# Substitutions in a nanobody against a DUF1858 domain-containing protein

The target was a DUF1858 domain-containing protein from Bacillota.

Target sequence: MTVTKQSVIGDVLDYNVDTAEFFFAIGMHCLGCPASRGETIEEACAVHGTDADELVAKINEFLAAKAAGKN

Starting nanobody, numbered sequentially along the chain: DVQLQESGGGSVQAGGSLTLSCTASGLIDSFNVMGWYRQAPGKERELIATIFRYIPPIYKDSVQGRFIITRDNTGDNTKSTVTLQMNRLKPEDTAVYYCNTVNLIGGPETWGQGTRVTVSS

The two are predicted to dock like this:
Amino acid sequence: MTVTKQSVIGDVLDYNVDTAEFFFAIGMHCLGCPASRGETIEEACAVHGTDADELVAKINEFLAAKAAGKN
Amino acid sequence: DVQLQESGGGSVQAGGSLTLSCTASGLIDSFNVMGWYRQAPGKERELIATIFRYIPPIYKDSVQGRFIITRDNTGDNTKSTVTLQMNRLKPEDTAVYYCNTVNLIGGPETWGQGTRVTVSS
């Protein structure tokens, strides 16, 4: 999976739950809530005052490492 | 169930150091993050440090560069010890310090009983 700013957080978590740390780090402390799961990355970053492009880059780097067997 | 045991609180002069410890047992998976909060009298509890598995720790600006959070990586995933090294302490750091763990995907939070830190001027 390649994540974009338009990706829905719930879908990203369902793909790989270890991505939860990245969302928690920007200030999302209730990732199981329907409201949080339904937000796009861009929407969540706007709410928390964080850089969506930077977050997307970090998540994709993490997912690429996981796919290559680097844990 | 996750169980938390805090220790290391006490009294110290301004400029001094203290080390807090929190031992968590019953951790089931890597979804749990651990952190330290503090609450001064009459104030809201505030998050001051969070330790993660995959990303670097995060600190509140008021403690950045003075406090260091670390985790014991002994390989037993059912038990973990998190340490908060507090350096260059100020009277403003006086509070009850709470260890916390939370399941990132909507699980309940678990809190320790708190350990008191008093910093004298």

All structures and outcomes here were predicted computationally, not measured by experiment.

1. The first mutant combined F31→E in CDR1 with L104→I in CDR3 and was inferior to the starting design by the score. Binder F31 had rested against target V17, and L104 against target A20, E21 and F24. The mutant could not be placed reliably on the target. A charge beside valine or a differently branched side chain at 104 may have fitted poorly, but the two effects could not be separated.

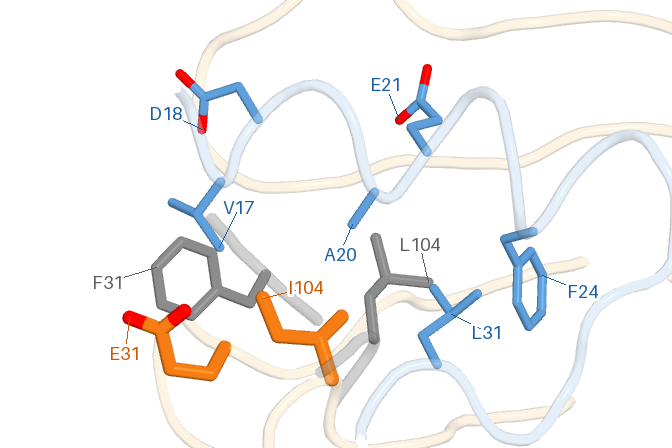
F31→E and L104→I near target V17, A20, E21 and F24, with old side chains gray, new ones orange and target residues blue. The close-ups each come from a single predicted structure, whose polar contacts are dashed; only those that persist from model to model count as bonds in the text.

2. With I55→Q in CDR2 and L104→Q, the modelled interface deteriorated sharply. Binder I55 had lain against target E21 and F22 and made a backbone hydrogen bond to E21. Both substitutions put polar amides in place of hydrophobic side chains, which may have cost too much nonpolar contact, although there was no dependable model of the complex to inspect.

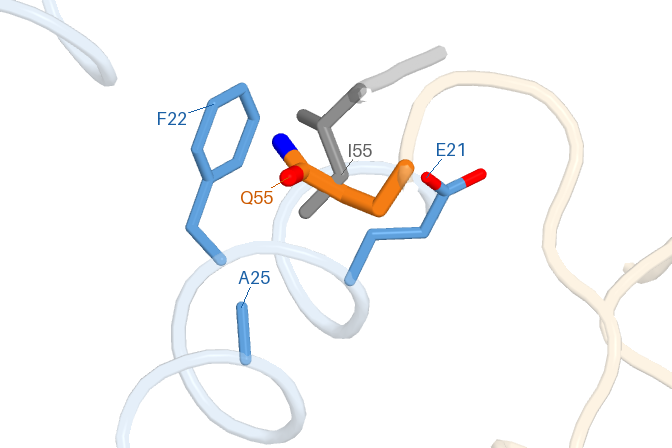
I55→Q beside target E21, F22 and A25.

3. R53→Y in CDR2 left the score essentially unchanged, and the starting design was retained. Arginine and tyrosine both made a backbone hydrogen bond to target E21, an interaction that needs no particular side chain. Elsewhere, binder V33 lost its contact with target F24 at no evident net cost.

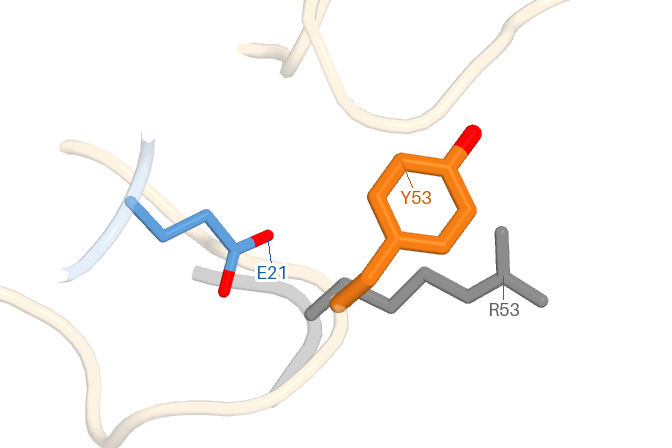
R53→Y beside target E21.

4. F52→I together with R53→L, both in CDR2, was strongly disfavored by the calculation. The ring of binder F52 had touched target E21, F24 and A25, whereas the mutant's position on the target was uncertain. Since position 53 had tolerated tyrosine, loss of the broad aromatic surface at 52 was the likelier cause, though neither substitution was tested alone.

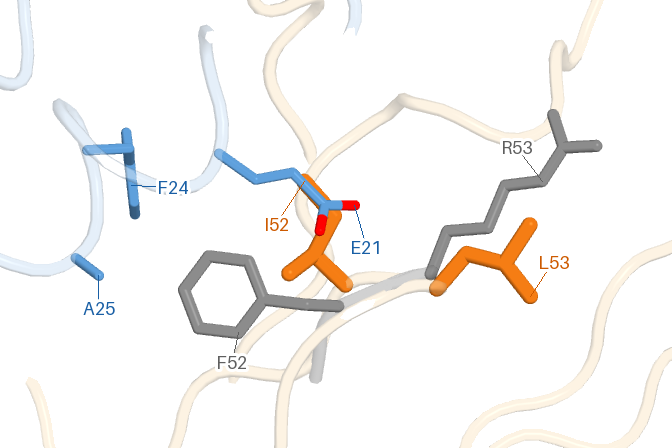
F52→I and R53→L, superimposed on the earlier design's pose, with target E21, F24 and A25.

5. I58→W in CDR2 made the nanobody less likely to bind, by the model. The isoleucine had sat against A25 in a target helix, and no convincing arrangement emerged with tryptophan. Its much larger ring system may have needed more room than this spot offered.

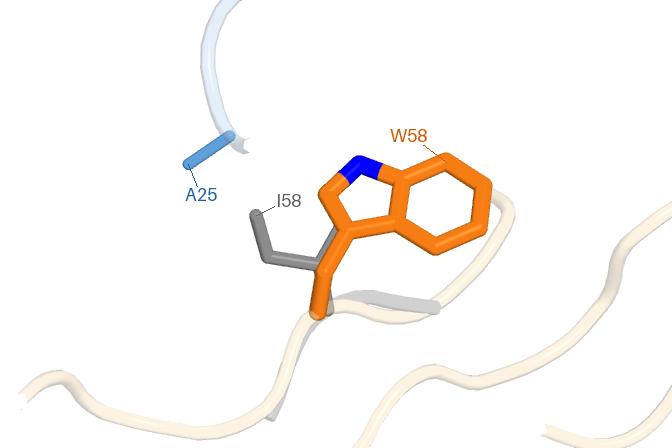
I58→W beside target A25.

6. The mutant carrying I28→T in CDR1 scored about level with the starting design and was not kept. Neither side chain made a persistent contact with the target, which probably explained why a smaller, more polar residue mattered so little.

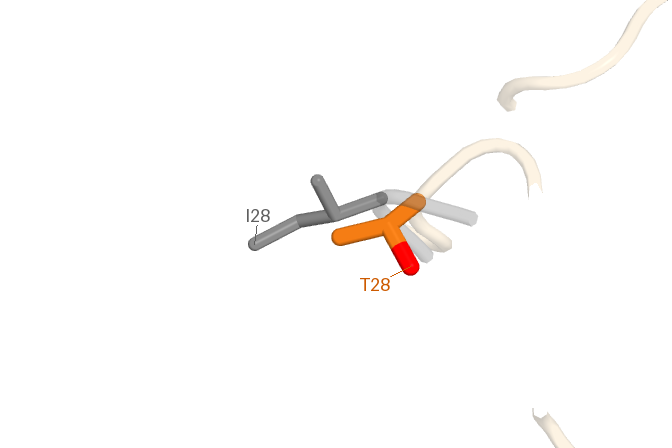
I28→T, with no target residue near enough to be drawn.

7. L104→Q on its own was neither favored nor disfavored, so the starting design remained the best so far. Glutamine gave up the leucine's contacts with target A20, E21 and F24, but neighboring binder I105 gained one with target L31, perhaps in compensation. The large loss in mutant 2 therefore seemed to stem from I55→Q, either alone or in combination with L104→Q.

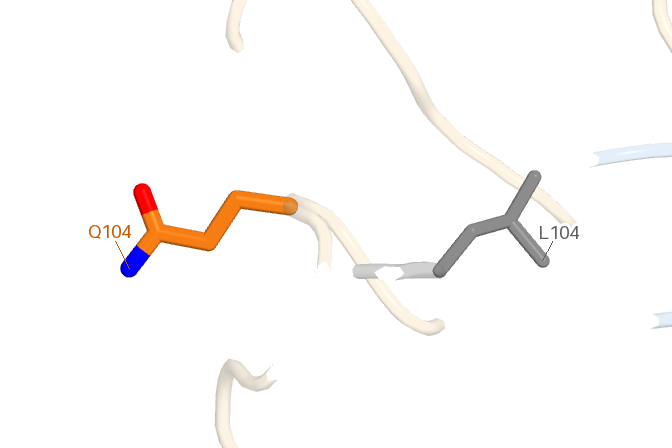
L104→Q, with the earlier binder superimposed on the new pose and no target residue near enough to be drawn.

8. L104→M improved the modelled interface and gave a new best design so far. Methionine preserved the contacts with target A20, E21 and F24, and main-chain hydrogen bonds appeared from binder M104 to target L31 and from binder I105 to target G32. The flexible, unbranched side chain may have maintained hydrophobic contact while making it easier for CDR3 to settle against this target loop.

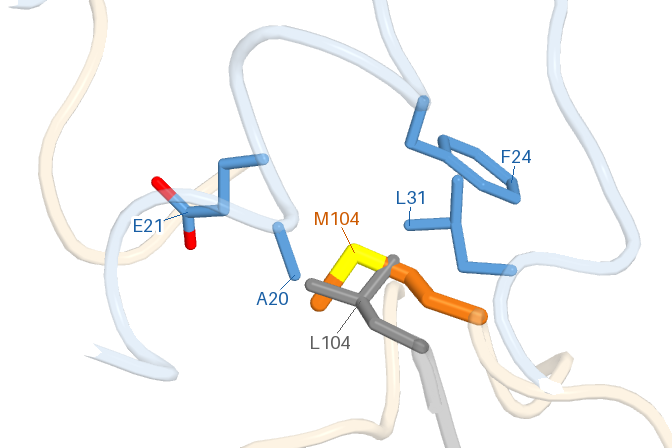
L104→M among target A20, E21, F24 and L31.

9. Added to the M104 design, V33→Y in CDR1 was disfavored by the calculation. Valine had touched target F24, while tyrosine lay against target E21 instead. Binder Y54 gained a hydrogen bond to target K66, and binder I105 a contact with target V17, yet these did not rescue the mutant. A compact side chain next to F24 apparently suited the site better than a bulky ring.

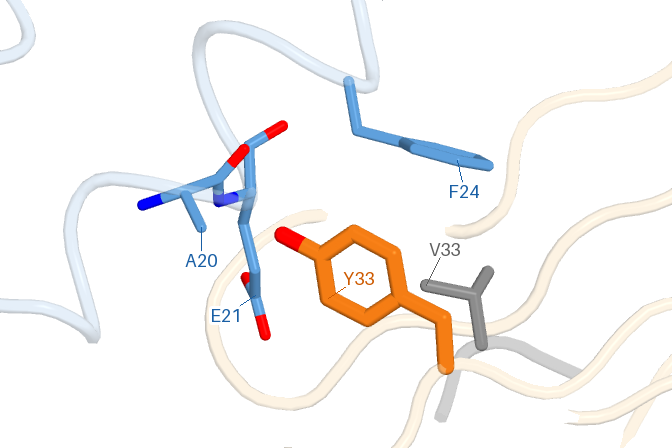
V33→Y near target A20, E21 and F24.

10. F31→L in CDR1 with P108→A in CDR3 proved far superior by the score, and both joined M104 in the best design so far. Leucine touched target V17 as phenylalanine had, and position 108 had no lasting target contact before or after. Binder I105 gained a main-chain hydrogen bond to target L31. Leucine may have fitted V17 more neatly, or removing the rigid proline may have let CDR3 adjust, but neither substitution could be credited separately.

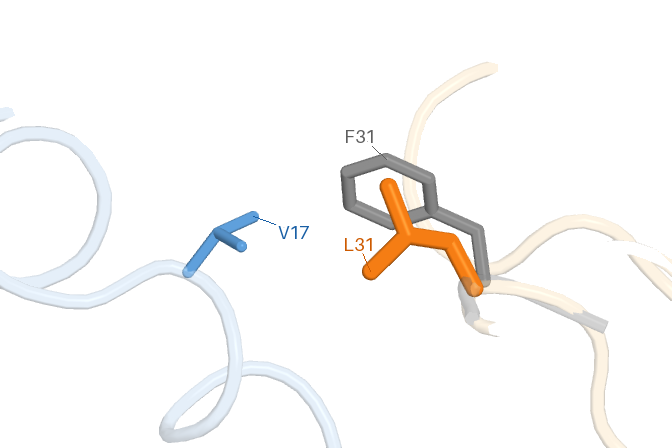
F31→L beside target V17.

11. With Y54→A in CDR2, the modelled interface deteriorated. Tyrosine had formed a hydrogen bond to target D18 and spread across target D18, E21, F62 and K66. Alanine retained only the backbone hydrogen bond to E21. The loss suggested that this partly charged, partly nonpolar surface rewarded a large ring with a polar tip.

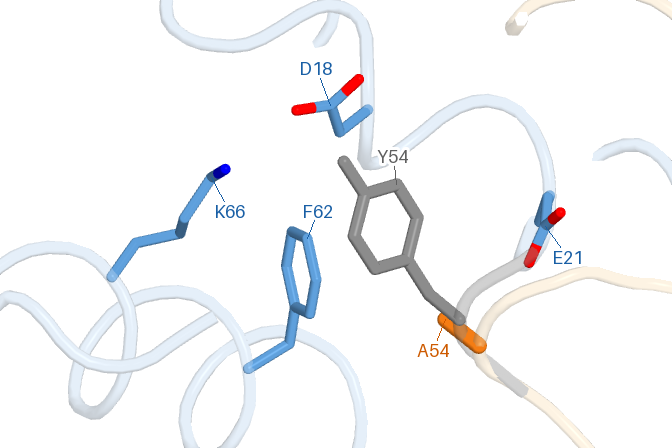
Y54→A with target D18, E21, F62 and K66.

12. I58→L made no appreciable difference to the score, and isoleucine stayed. Leucine met target A25 just as its isomer had. Taken with the tryptophan in mutant 5, this suggested that moderate size mattered more at position 58 than the exact branching.

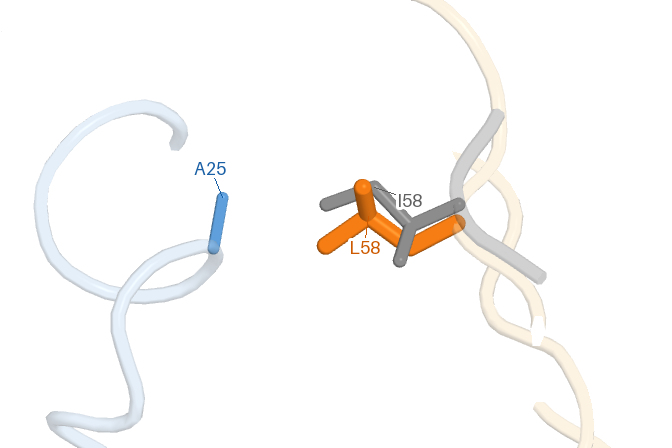
I58→L beside target A25.

13. A mutant pairing Y54→H with the reversion M104→L was inferior by the score to the best design so far. Histidine still touched target D18, E21 and F62 and kept the backbone bond to E21, but lost the hydrogen bond to D18 and the contact with K66. Leucine kept all of methionine's contacts, including the main-chain bond to target L31, which thus did not require methionine in this background. Binder I105 also gained a contact with target V17. The lost contacts pointed toward position 54, although mutant 8 suggested that the reversion could have contributed.

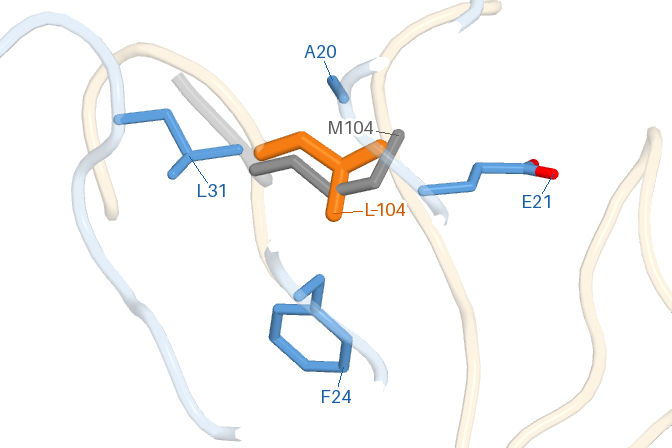
M104→L among target A20, E21, F24 and L31.

14. V102→E in CDR3 was favored by the calculation and carried into the best design so far. Valine had touched only target F24. Glutamate preserved that contact and also reached target H29, lying against it and forming a hydrogen bond, while binder I105 picked up target V17. The longer side chain plausibly served both partners, with its methylene groups against the phenyl ring and its carboxylate toward the histidine.

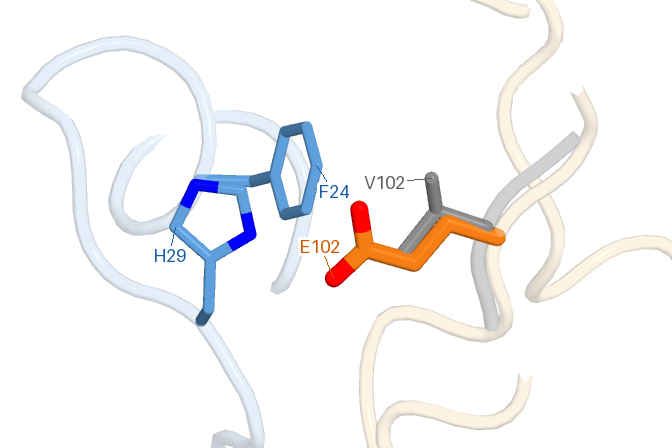
V102→E beside target F24 and H29.

15. Together, F52→I in CDR2 and G107→V in CDR3 left the nanobody much less likely to bind, by the model. Isoleucine held on to target E21 but lost F24 and A25. Valine made fuller contact with target C30, which glycine had only grazed. The result echoed mutant 4 and again implicated the missing ring, though replacing a flexible glycine could also have strained CDR3.

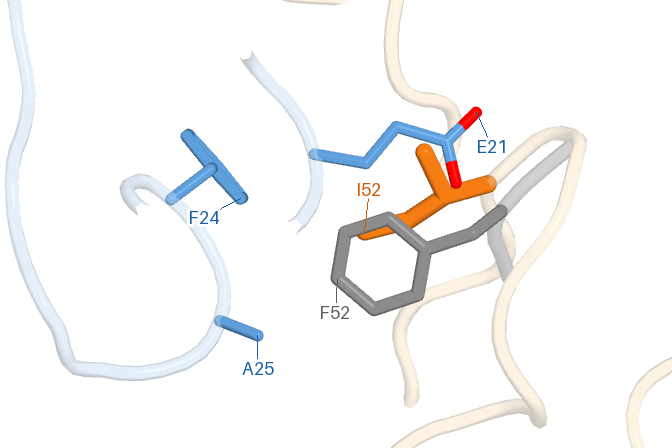
F52→I near target E21, F24 and A25.

16. The double substitution F52→R and Y54→D was heavily disfavored by the calculation. Between them, the original rings had covered target D18, E21, F24, A25, F62 and K66. No trustworthy placement was found for the mutant, so its contacts were unknown. Charged groups are costly to withdraw from water, and aspartate may also have been repelled by target D18 and E21.

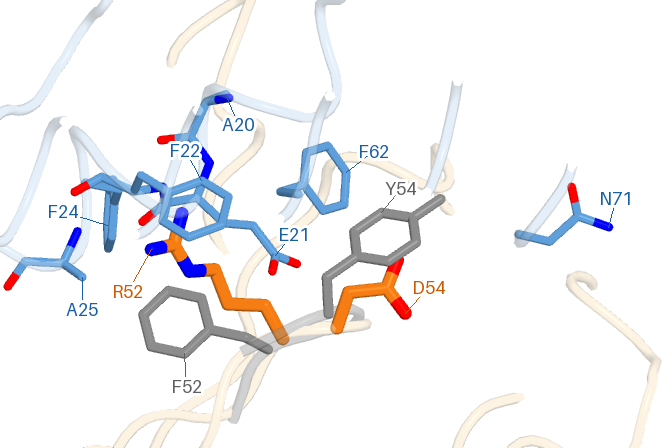
F52→R and Y54→D, superimposed on the earlier design's pose, with target residues including E21, F24, A25 and F62.

17. With F52→Y and Y54→Q, the modelled interface deteriorated greatly, and neither substitution was kept. The rings that had met target F24 and F62 were both altered, and the complex was again too uncertain to yield contacts. A new hydroxyl at 52 may have been awkward near nonpolar target F24 and A25, or glutamine may have been a poor substitute for the ring at 54. Keeping position 52 aromatic was not enough in this pairing.

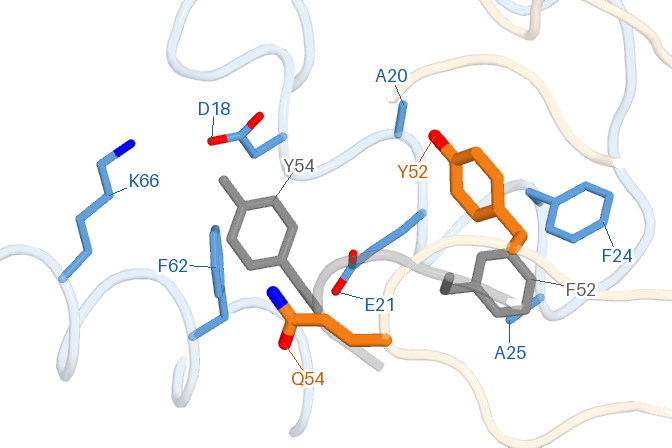
F52→Y and Y54→Q with target residues including D18, E21, F24, A25, F62 and K66.

The best design overall was mutant 14, which carried F31→L, V102→E, L104→M and P108→A. It was far superior to the starting nanobody by the score, and its interface was predicted with confidence.

Final sequence: DVQLQESGGGSVQAGGSLTLSCTASGLIDSLNVMGWYRQAPGKERELIATIFRYIPPIYKDSVQGRFIITRDNTGDNTKSTVTLQMNRLKPEDTAVYYCNTENMIGGAETWGQGTRVTVSS

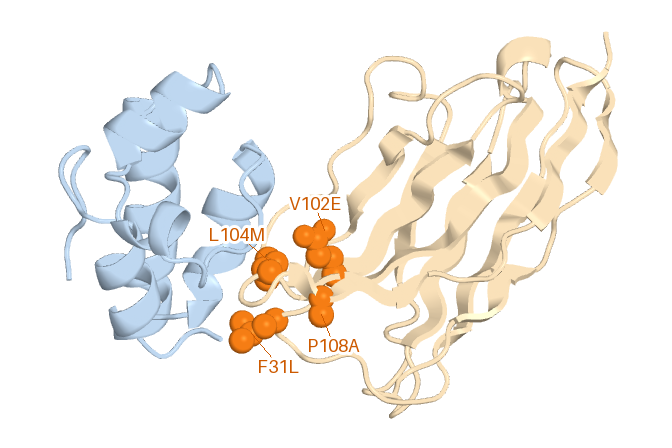
The whole final complex, with the target pale blue, the binder pale orange and the side chains that differ from the start as orange spheres.

The predictions favored a binder that covered the target's helical surface around E21, F24 and A25 and extended onto its loop from H29 to G32. In CDR2, they preferred phenylalanine at 52 against target F24 and A25, and tyrosine at 54 to hydrogen-bond with target D18 and reach F62 and K66. Medium-sized aliphatic side chains appeared to suit positions 55 and 58, while backbone hydrogen bonds tied binder residues 53 to 55 to target E21. The evidence for positions 52 and 55 came only from double mutants.

In CDR3, the calculation favored glutamate at 102 beside target H29 and methionine at 104 against target A20, E21 and F24, with the main chain of 104 and 105 bonded to target L31 and G32. In CDR1, it preferred valine to tyrosine at 33, and it favored leucine at 31, against target V17, when paired with alanine at 108 in CDR3. The changes to avoid, by the model, were bulky rings at 33 or 58, smaller replacements for Y54 and, less certainly, any of the tested replacements for F52 or a polar side chain at 55.